# Nanobody mutations against an NTF2 family protein from Streptomyces inhibens

The target is a nuclear transport factor 2 (NTF2) family protein from Streptomyces inhibens, possibly a single domain of it. The site is a patch where a helix, several strands and their loops meet, mixing nonpolar side chains with polar and charged ones.

Target sequence: MPTEEIPAAQADLLHRMYEIFNTQDVDDLTRAEFHPDVDWPNVLEGKRIHGVDGVLAYWKRQFAVAHPLVRIEGMAAEQDGRIAVHVRQGLRDANGDHWSDGTIDHVYTFRDGKVAHMEVREGTGPA

The binder is a 115-residue nanobody, starting from this sequence: QVQLQESGGGLVQPGGSLRLSCAASGSLSRLWYMGWYRQPPGKQREWVATISIFDKTLYADSVKGRFAISRDNAKNTVYLQMNDLKPEDTAVYYCNAIKLGRPSWGQGTQVTVSS

Numbering is sequential along each chain, with no antibody scheme. Structures and the effects of mutations all come from computer prediction, not measurement. Each mutant is built on, and compared with, the best design so far: the current lead.

## The aromatic cluster of CDR1 and CDR2

With p.Tyr33Trp + p.Phe54His, predicted affinity decreases sharply. In the starting design, CDR1's Tyr33 rests on target Leu44 and Ala66, and CDR2's Phe54 covers target Ala66, Leu91 and Asp93. The mutant has no reliable pose. A bulkier ring at 33 or a more polar one at 54 could each disturb this mostly nonpolar patch.

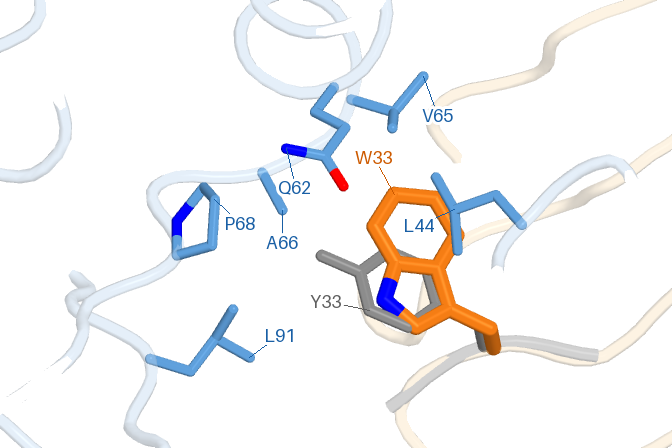
p.Tyr33Trp, overlaid on the earlier pose near target Leu44, Val65 and Ala66, with the old side chain gray, the new one orange and target residues blue. Here and below, any dashes link polar atoms that lie close in one sampled model; some don't hold up in repeat predictions, and the text doesn't count them.

On its own, p.Phe54Arg brings a large decrease in predicted affinity. The model cannot place this mutant with confidence. A flexible, charged chain is probably a poor substitute for a flat ring against target Ala66 and Leu91, even with the acidic Asp93 nearby.

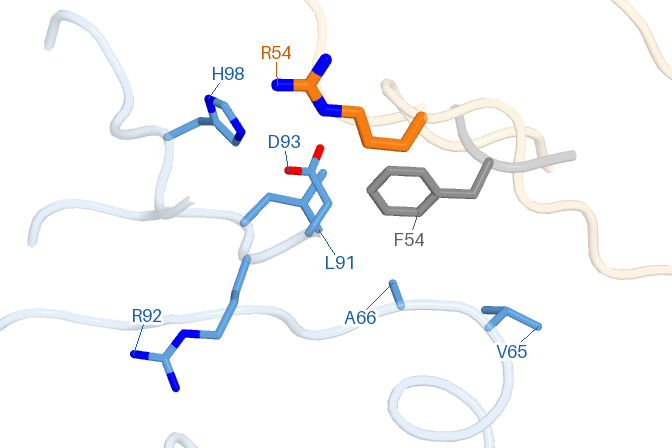
p.Phe54Arg with target Ala66, Leu91 and Asp93.

Next door, p.Ile53Phe also decreases predicted affinity steeply. Binder Ile53 only grazes target Leu91, and the mutant has no dependable pose, so the contacts do not explain the drop. The larger ring may distort CDR2.

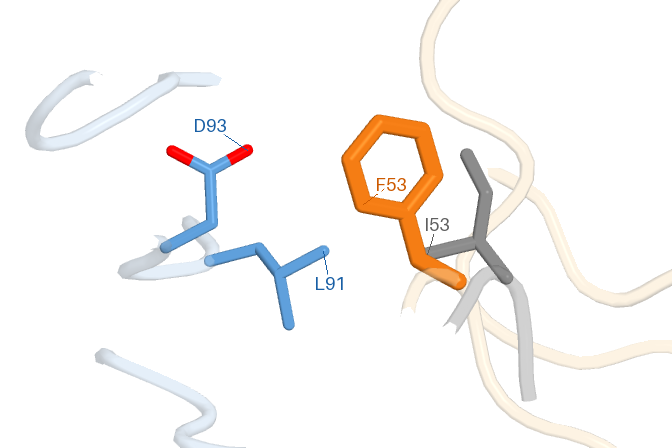
p.Ile53Phe beside target Leu91 and Asp93.

For p.Tyr33Arg + p.Phe54Val + p.Leu100Trp, the result is a large decrease in predicted affinity. Two aromatic contacts are replaced at once, while CDR3's Leu100, which lies against target Ser100, becomes much bulkier. No convincing complex emerges, and the three effects cannot be separated.

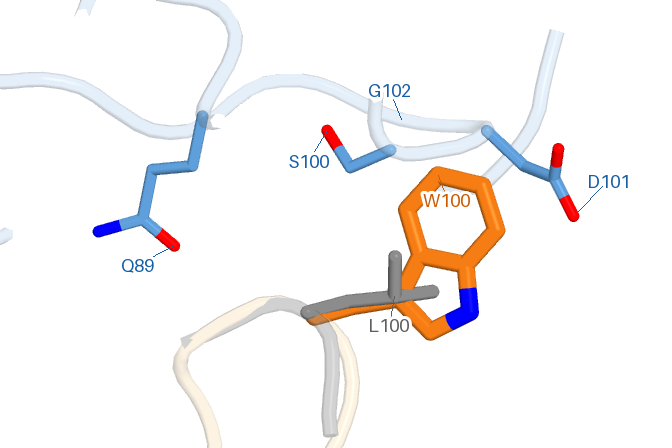
p.Leu100Trp, overlaid on the earlier pose near target Gln89, Ser100 and Asp101.

The CDR2 mutation p.Thr57Arg decreases predicted affinity. Binder Thr57 makes only glancing contact with target Val65, yet with arginine the pose becomes uncertain. So slight a contact offers little explanation.

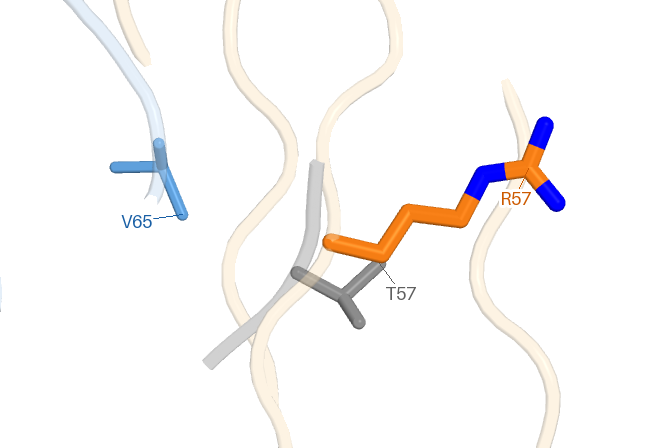
p.Thr57Arg next to target Val65.

With p.Tyr33Phe, predicted affinity decreases. The new ring keeps target Leu44 and Ala66 and adds Val65, so lost packing is not the obvious cause. Only the hydroxyl has gone, which suggests that it matters, although it has no clear hydrogen-bond partner in the starting design.

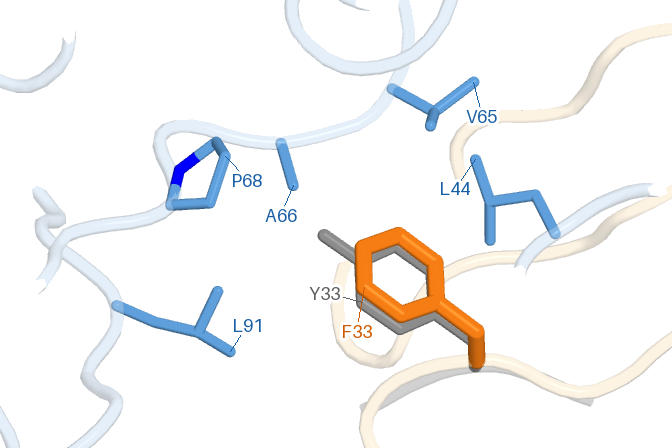
p.Tyr33Phe among target Leu44, Val65 and Ala66.

Combining p.Tyr33Trp + p.Lys56Glu + p.Leu58Asp decreases predicted affinity heavily. In the current lead, CDR2's Lys56 and Leu58 both lean on target Val65, and Leu58 also meets Arg61. Two carboxylates beside a valine may be costly to bury, but Tyr33 changes too and there is no trustworthy pose to inspect. The starting design remains the current lead.

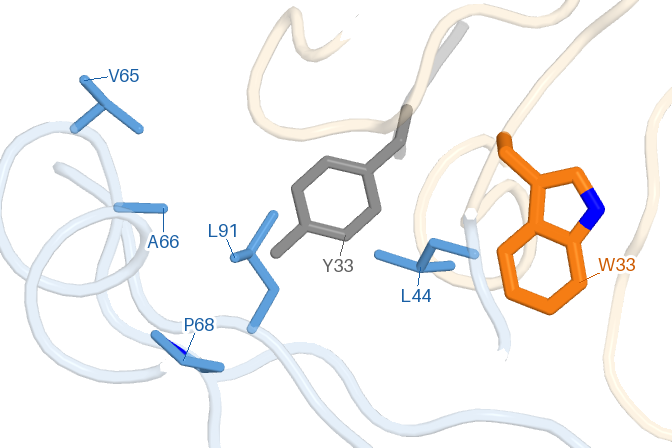
p.Tyr33Trp with target Leu44, Val65, Ala66 and Pro68.

## CDR3, the target's strands and the neighboring aromatics

With p.Gly101Glu, predicted affinity increases greatly. Binder Gly101 offers just a backbone hydrogen bond to target Gln89. The glutamate packs against target Val43, Gln89, His106 and Val120 and hydrogen-bonds to Gln89 and His106. It plausibly fills unused space, with its methylenes against the valines and its carboxylate among polar partners.

Elsewhere, binder Arg30 picks up target Asp101 and Tyr33 picks up Val65, while Leu100 leaves target Ser100. This mutant becomes the current lead.

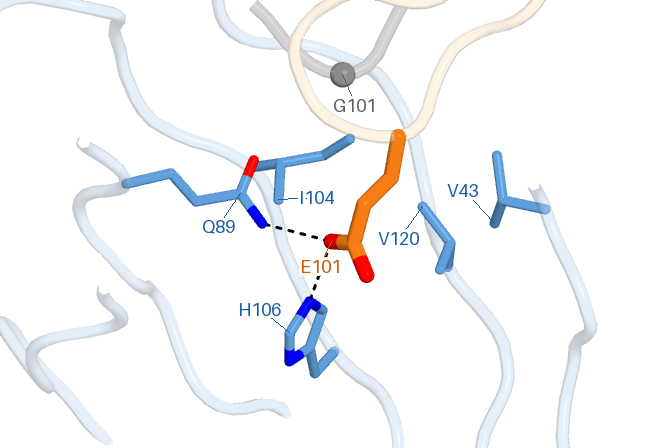
p.Gly101Glu surrounded by target Val43, Gln89, Ile104, His106 and Val120.

Applying p.Phe54Ile + p.Glu101Val decreases predicted affinity. Binder Val101 makes nonpolar contacts with target Val43, Ile104 and Val120, but both of the glutamate's hydrogen bonds are gone. Binder Ile54 sits on target Val65, Ala66 and His67, giving up Leu91 and Asp93. Either loss could be responsible, and new hydrogen bonds from CDR1 to target Ser100 do not make up for it.

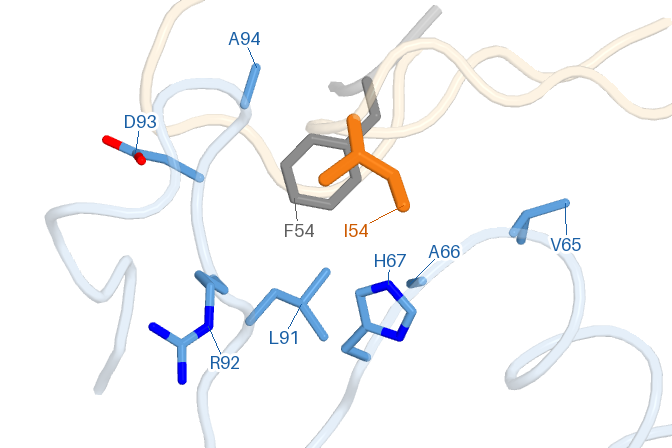
p.Phe54Ile near target Val65, Ala66, His67 and Leu91.

A large decrease in predicted affinity follows p.Tyr33Ile. In the current lead, binder Tyr33 spans target Leu44, Val65 and Ala66 and hydrogen-bonds to Gln62. Isoleucine keeps only Leu44, and binder Phe54 loses target Ala66 as well. Together with the phenylalanine result, this suggests that the position needs both the ring's reach and its polar tip.

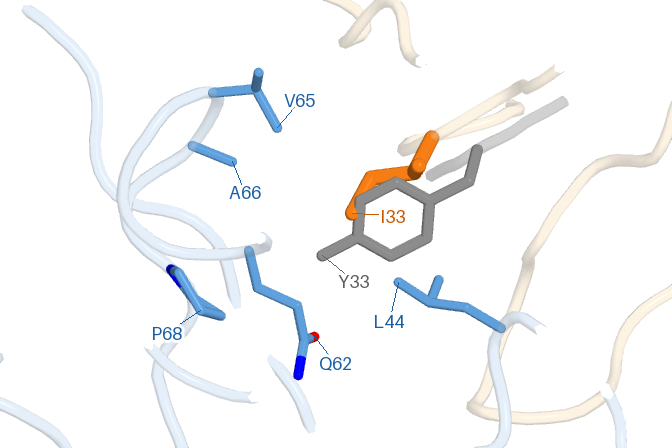
p.Tyr33Ile with target Leu44, Gln62, Val65 and Ala66.

In CDR3, p.Leu100Pro decreases predicted affinity markedly. Binder Leu100 now lies on target Gln89, Asp101 and Gly102, whereas proline touches Gln89 and Ser100. The neighboring binder Glu101 loses both its packing and its hydrogen bond with target Gln89. Proline restricts the backbone, and in this loop sequence it may pull the glutamate out of position.

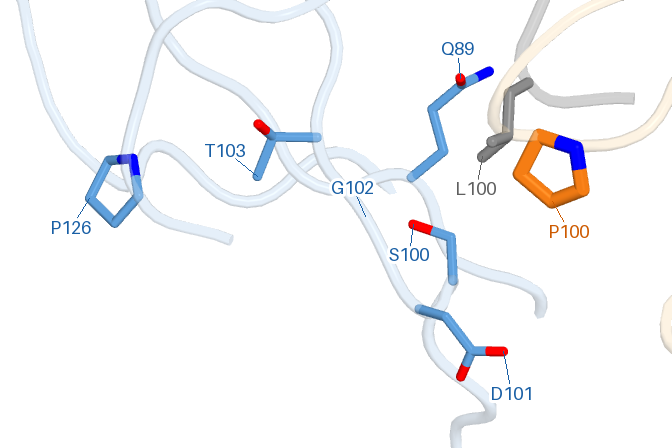
p.Leu100Pro beside target Gln89, Ser100, Asp101 and Gly102.

With p.Ile98Tyr + p.Leu100Pro, predicted affinity increases. CDR3's Tyr98 keeps the isoleucine's packing on target Val43 and Leu44 and adds a hydrogen bond to Gln89, while Pro100 again touches target Gln89 and Ser100. The pose shifts: binder Tyr33, Trp47 and Leu58 gain packing on the target helix at Gln62, Arg61 and Ala64, respectively. Framework Tyr37 loses its hydrogen bond to target Leu44, and Trp47 leaves Glu45.

Since proline alone does badly on the same parent, the tyrosine accounts for the turnaround, perhaps by restoring a bond to target Gln89. It is not tested without proline, so whether Pro100 helps remains open. Both mutations are carried into the current lead.

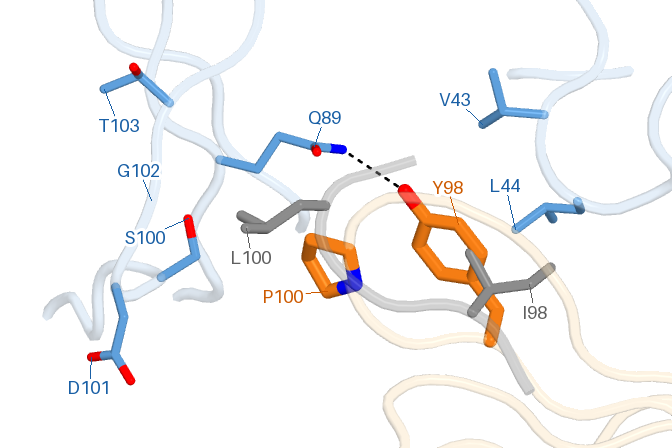
p.Ile98Tyr + p.Leu100Pro with target Val43, Leu44, Gln89 and Ser100.

## The rim and center of the interface

For p.Arg30Ser + p.Met34Leu + p.Leu58Gly, predicted affinity increases. CDR1 positions 30 and 34 have no persistent target contact before or after. Glycine at 58 gives up the leucine's packing on target Arg61 and Ala64 and just brushes Val65, while framework Trp105 gains a hydrogen bond to the backbone of target Glu45.

Trimming the rim may let the nanobody settle differently, but the contacts do not show which mutation is responsible. All three stay in the current lead.

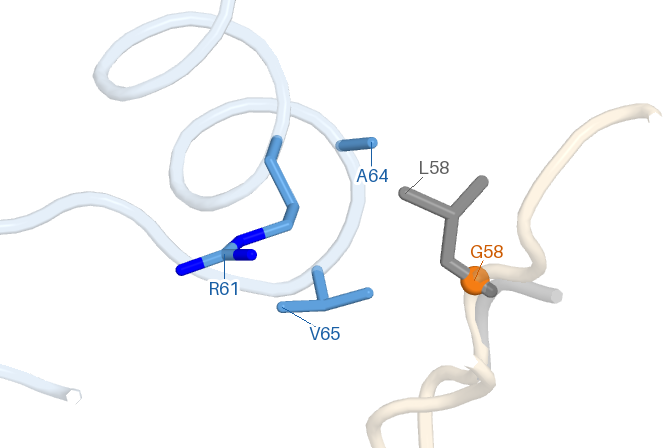
p.Leu58Gly next to target Arg61, Ala64 and Val65.

The mutant p.Trp32Leu + p.Ser52Asn + p.Phe54Arg shows a steep decrease in predicted affinity. In the current lead, CDR1's Trp32 lies across target Gln89, Gly90 and Leu91, CDR2's Ser52 hydrogen-bonds to the backbone of target Val65, and Phe54 still covers Ala66, Leu91 and Asp93. The mutant cannot be placed reliably. Arginine at 54 is harmful by itself in the starting design, so this says little about the other two mutations.

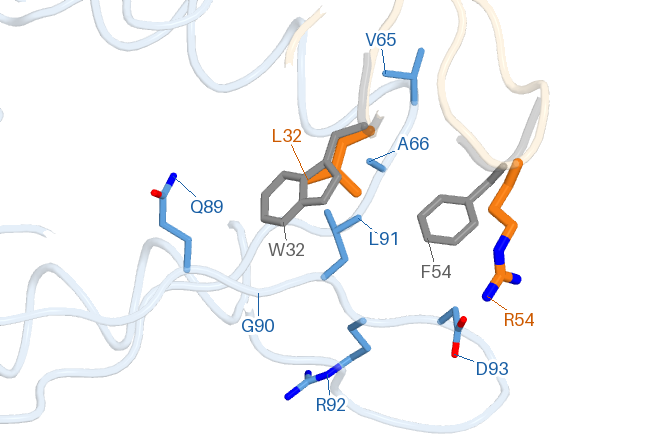
p.Trp32Leu and p.Phe54Arg, overlaid on the earlier pose near target Ala66, Gln89, Gly90 and Leu91.

With p.Tyr33His + p.Tyr98Lys + p.Pro100Arg, predicted affinity decreases strongly. Both tyrosines that flank target Leu44 are replaced, along with the proline resting on target Gln89, and no credible pose remains. Polar and charged side chains probably cover the leucine poorly, though no single mutation can be blamed. The current lead is unchanged.

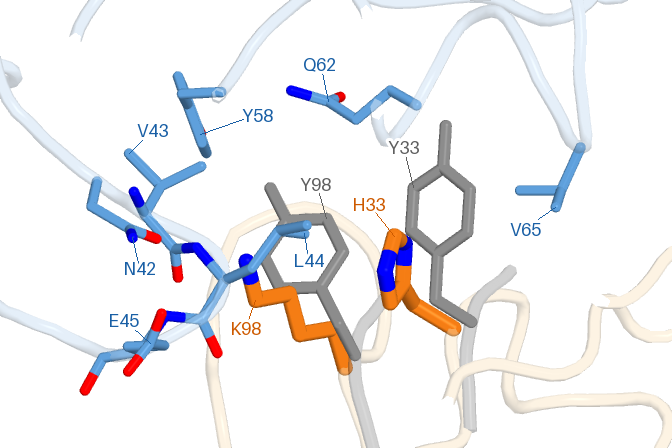
p.Tyr33His and p.Tyr98Lys, overlaid on the earlier pose near target Val43, Leu44, Gln62 and Val65.

## The interface as a whole

The best design overall carries p.Arg30Ser + p.Met34Leu + p.Leu58Gly + p.Ile98Tyr + p.Leu100Pro + p.Gly101Glu. Its predicted affinity is far above the start's, and its interface is modelled with confidence.

Final sequence: QVQLQESGGGLVQPGGSLRLSCAASGSLSSLWYLGWYRQPPGKQREWVATISIFDKTGYADSVKGRFAISRDNAKNTVYLQMNDLKPEDTAVYYCNAYKPERPSWGQGTQVTVSS

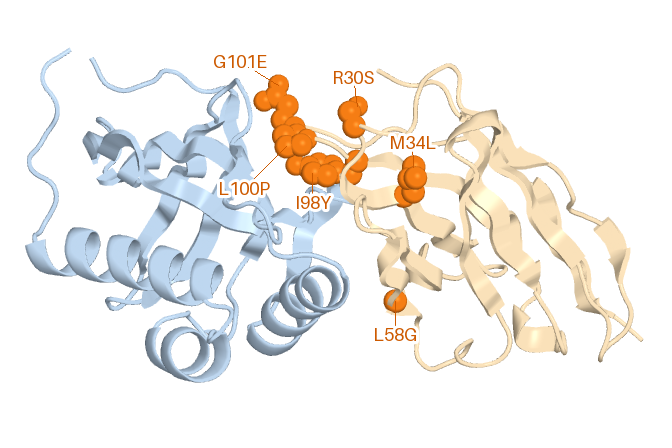
The final complex, with the target pale blue, the binder pale orange and the side chains that differ from the start as orange spheres.

The predictions favor aromatic cover for the target's exposed nonpolar residues. Binder Tyr33 sits on target Leu44, Gln62, Val65 and Ala66, and Phe54 on Ala66, Leu91 and Asp93; every mutant that replaces either has lower predicted affinity. Binder Trp32 covers target Gln89 to Leu91, though it is never changed alone.

In CDR3, they favor side chains that combine packing with a polar tip. Binder Tyr98 lies on target Val43 and Leu44 and reaches Gln89. Glutamate at 101 gives the clearest single gain, but in the final pose it packs on target Ile104 near the like-charged Glu122, without its earlier hydrogen bonds, so its role is less certain there.

The target's backbone supplies further anchors: binder Ser52 bonds to Val65, Asn96 to Leu44 and Trp105 to Glu45. Binder positions 30 and 58 can be small, at least in the combination tried.

The predictions argue against arginine at binder 54 or 57, phenylalanine at 53, removing the ring or hydroxyl of Tyr33, and proline at 100 without the accompanying Tyr98.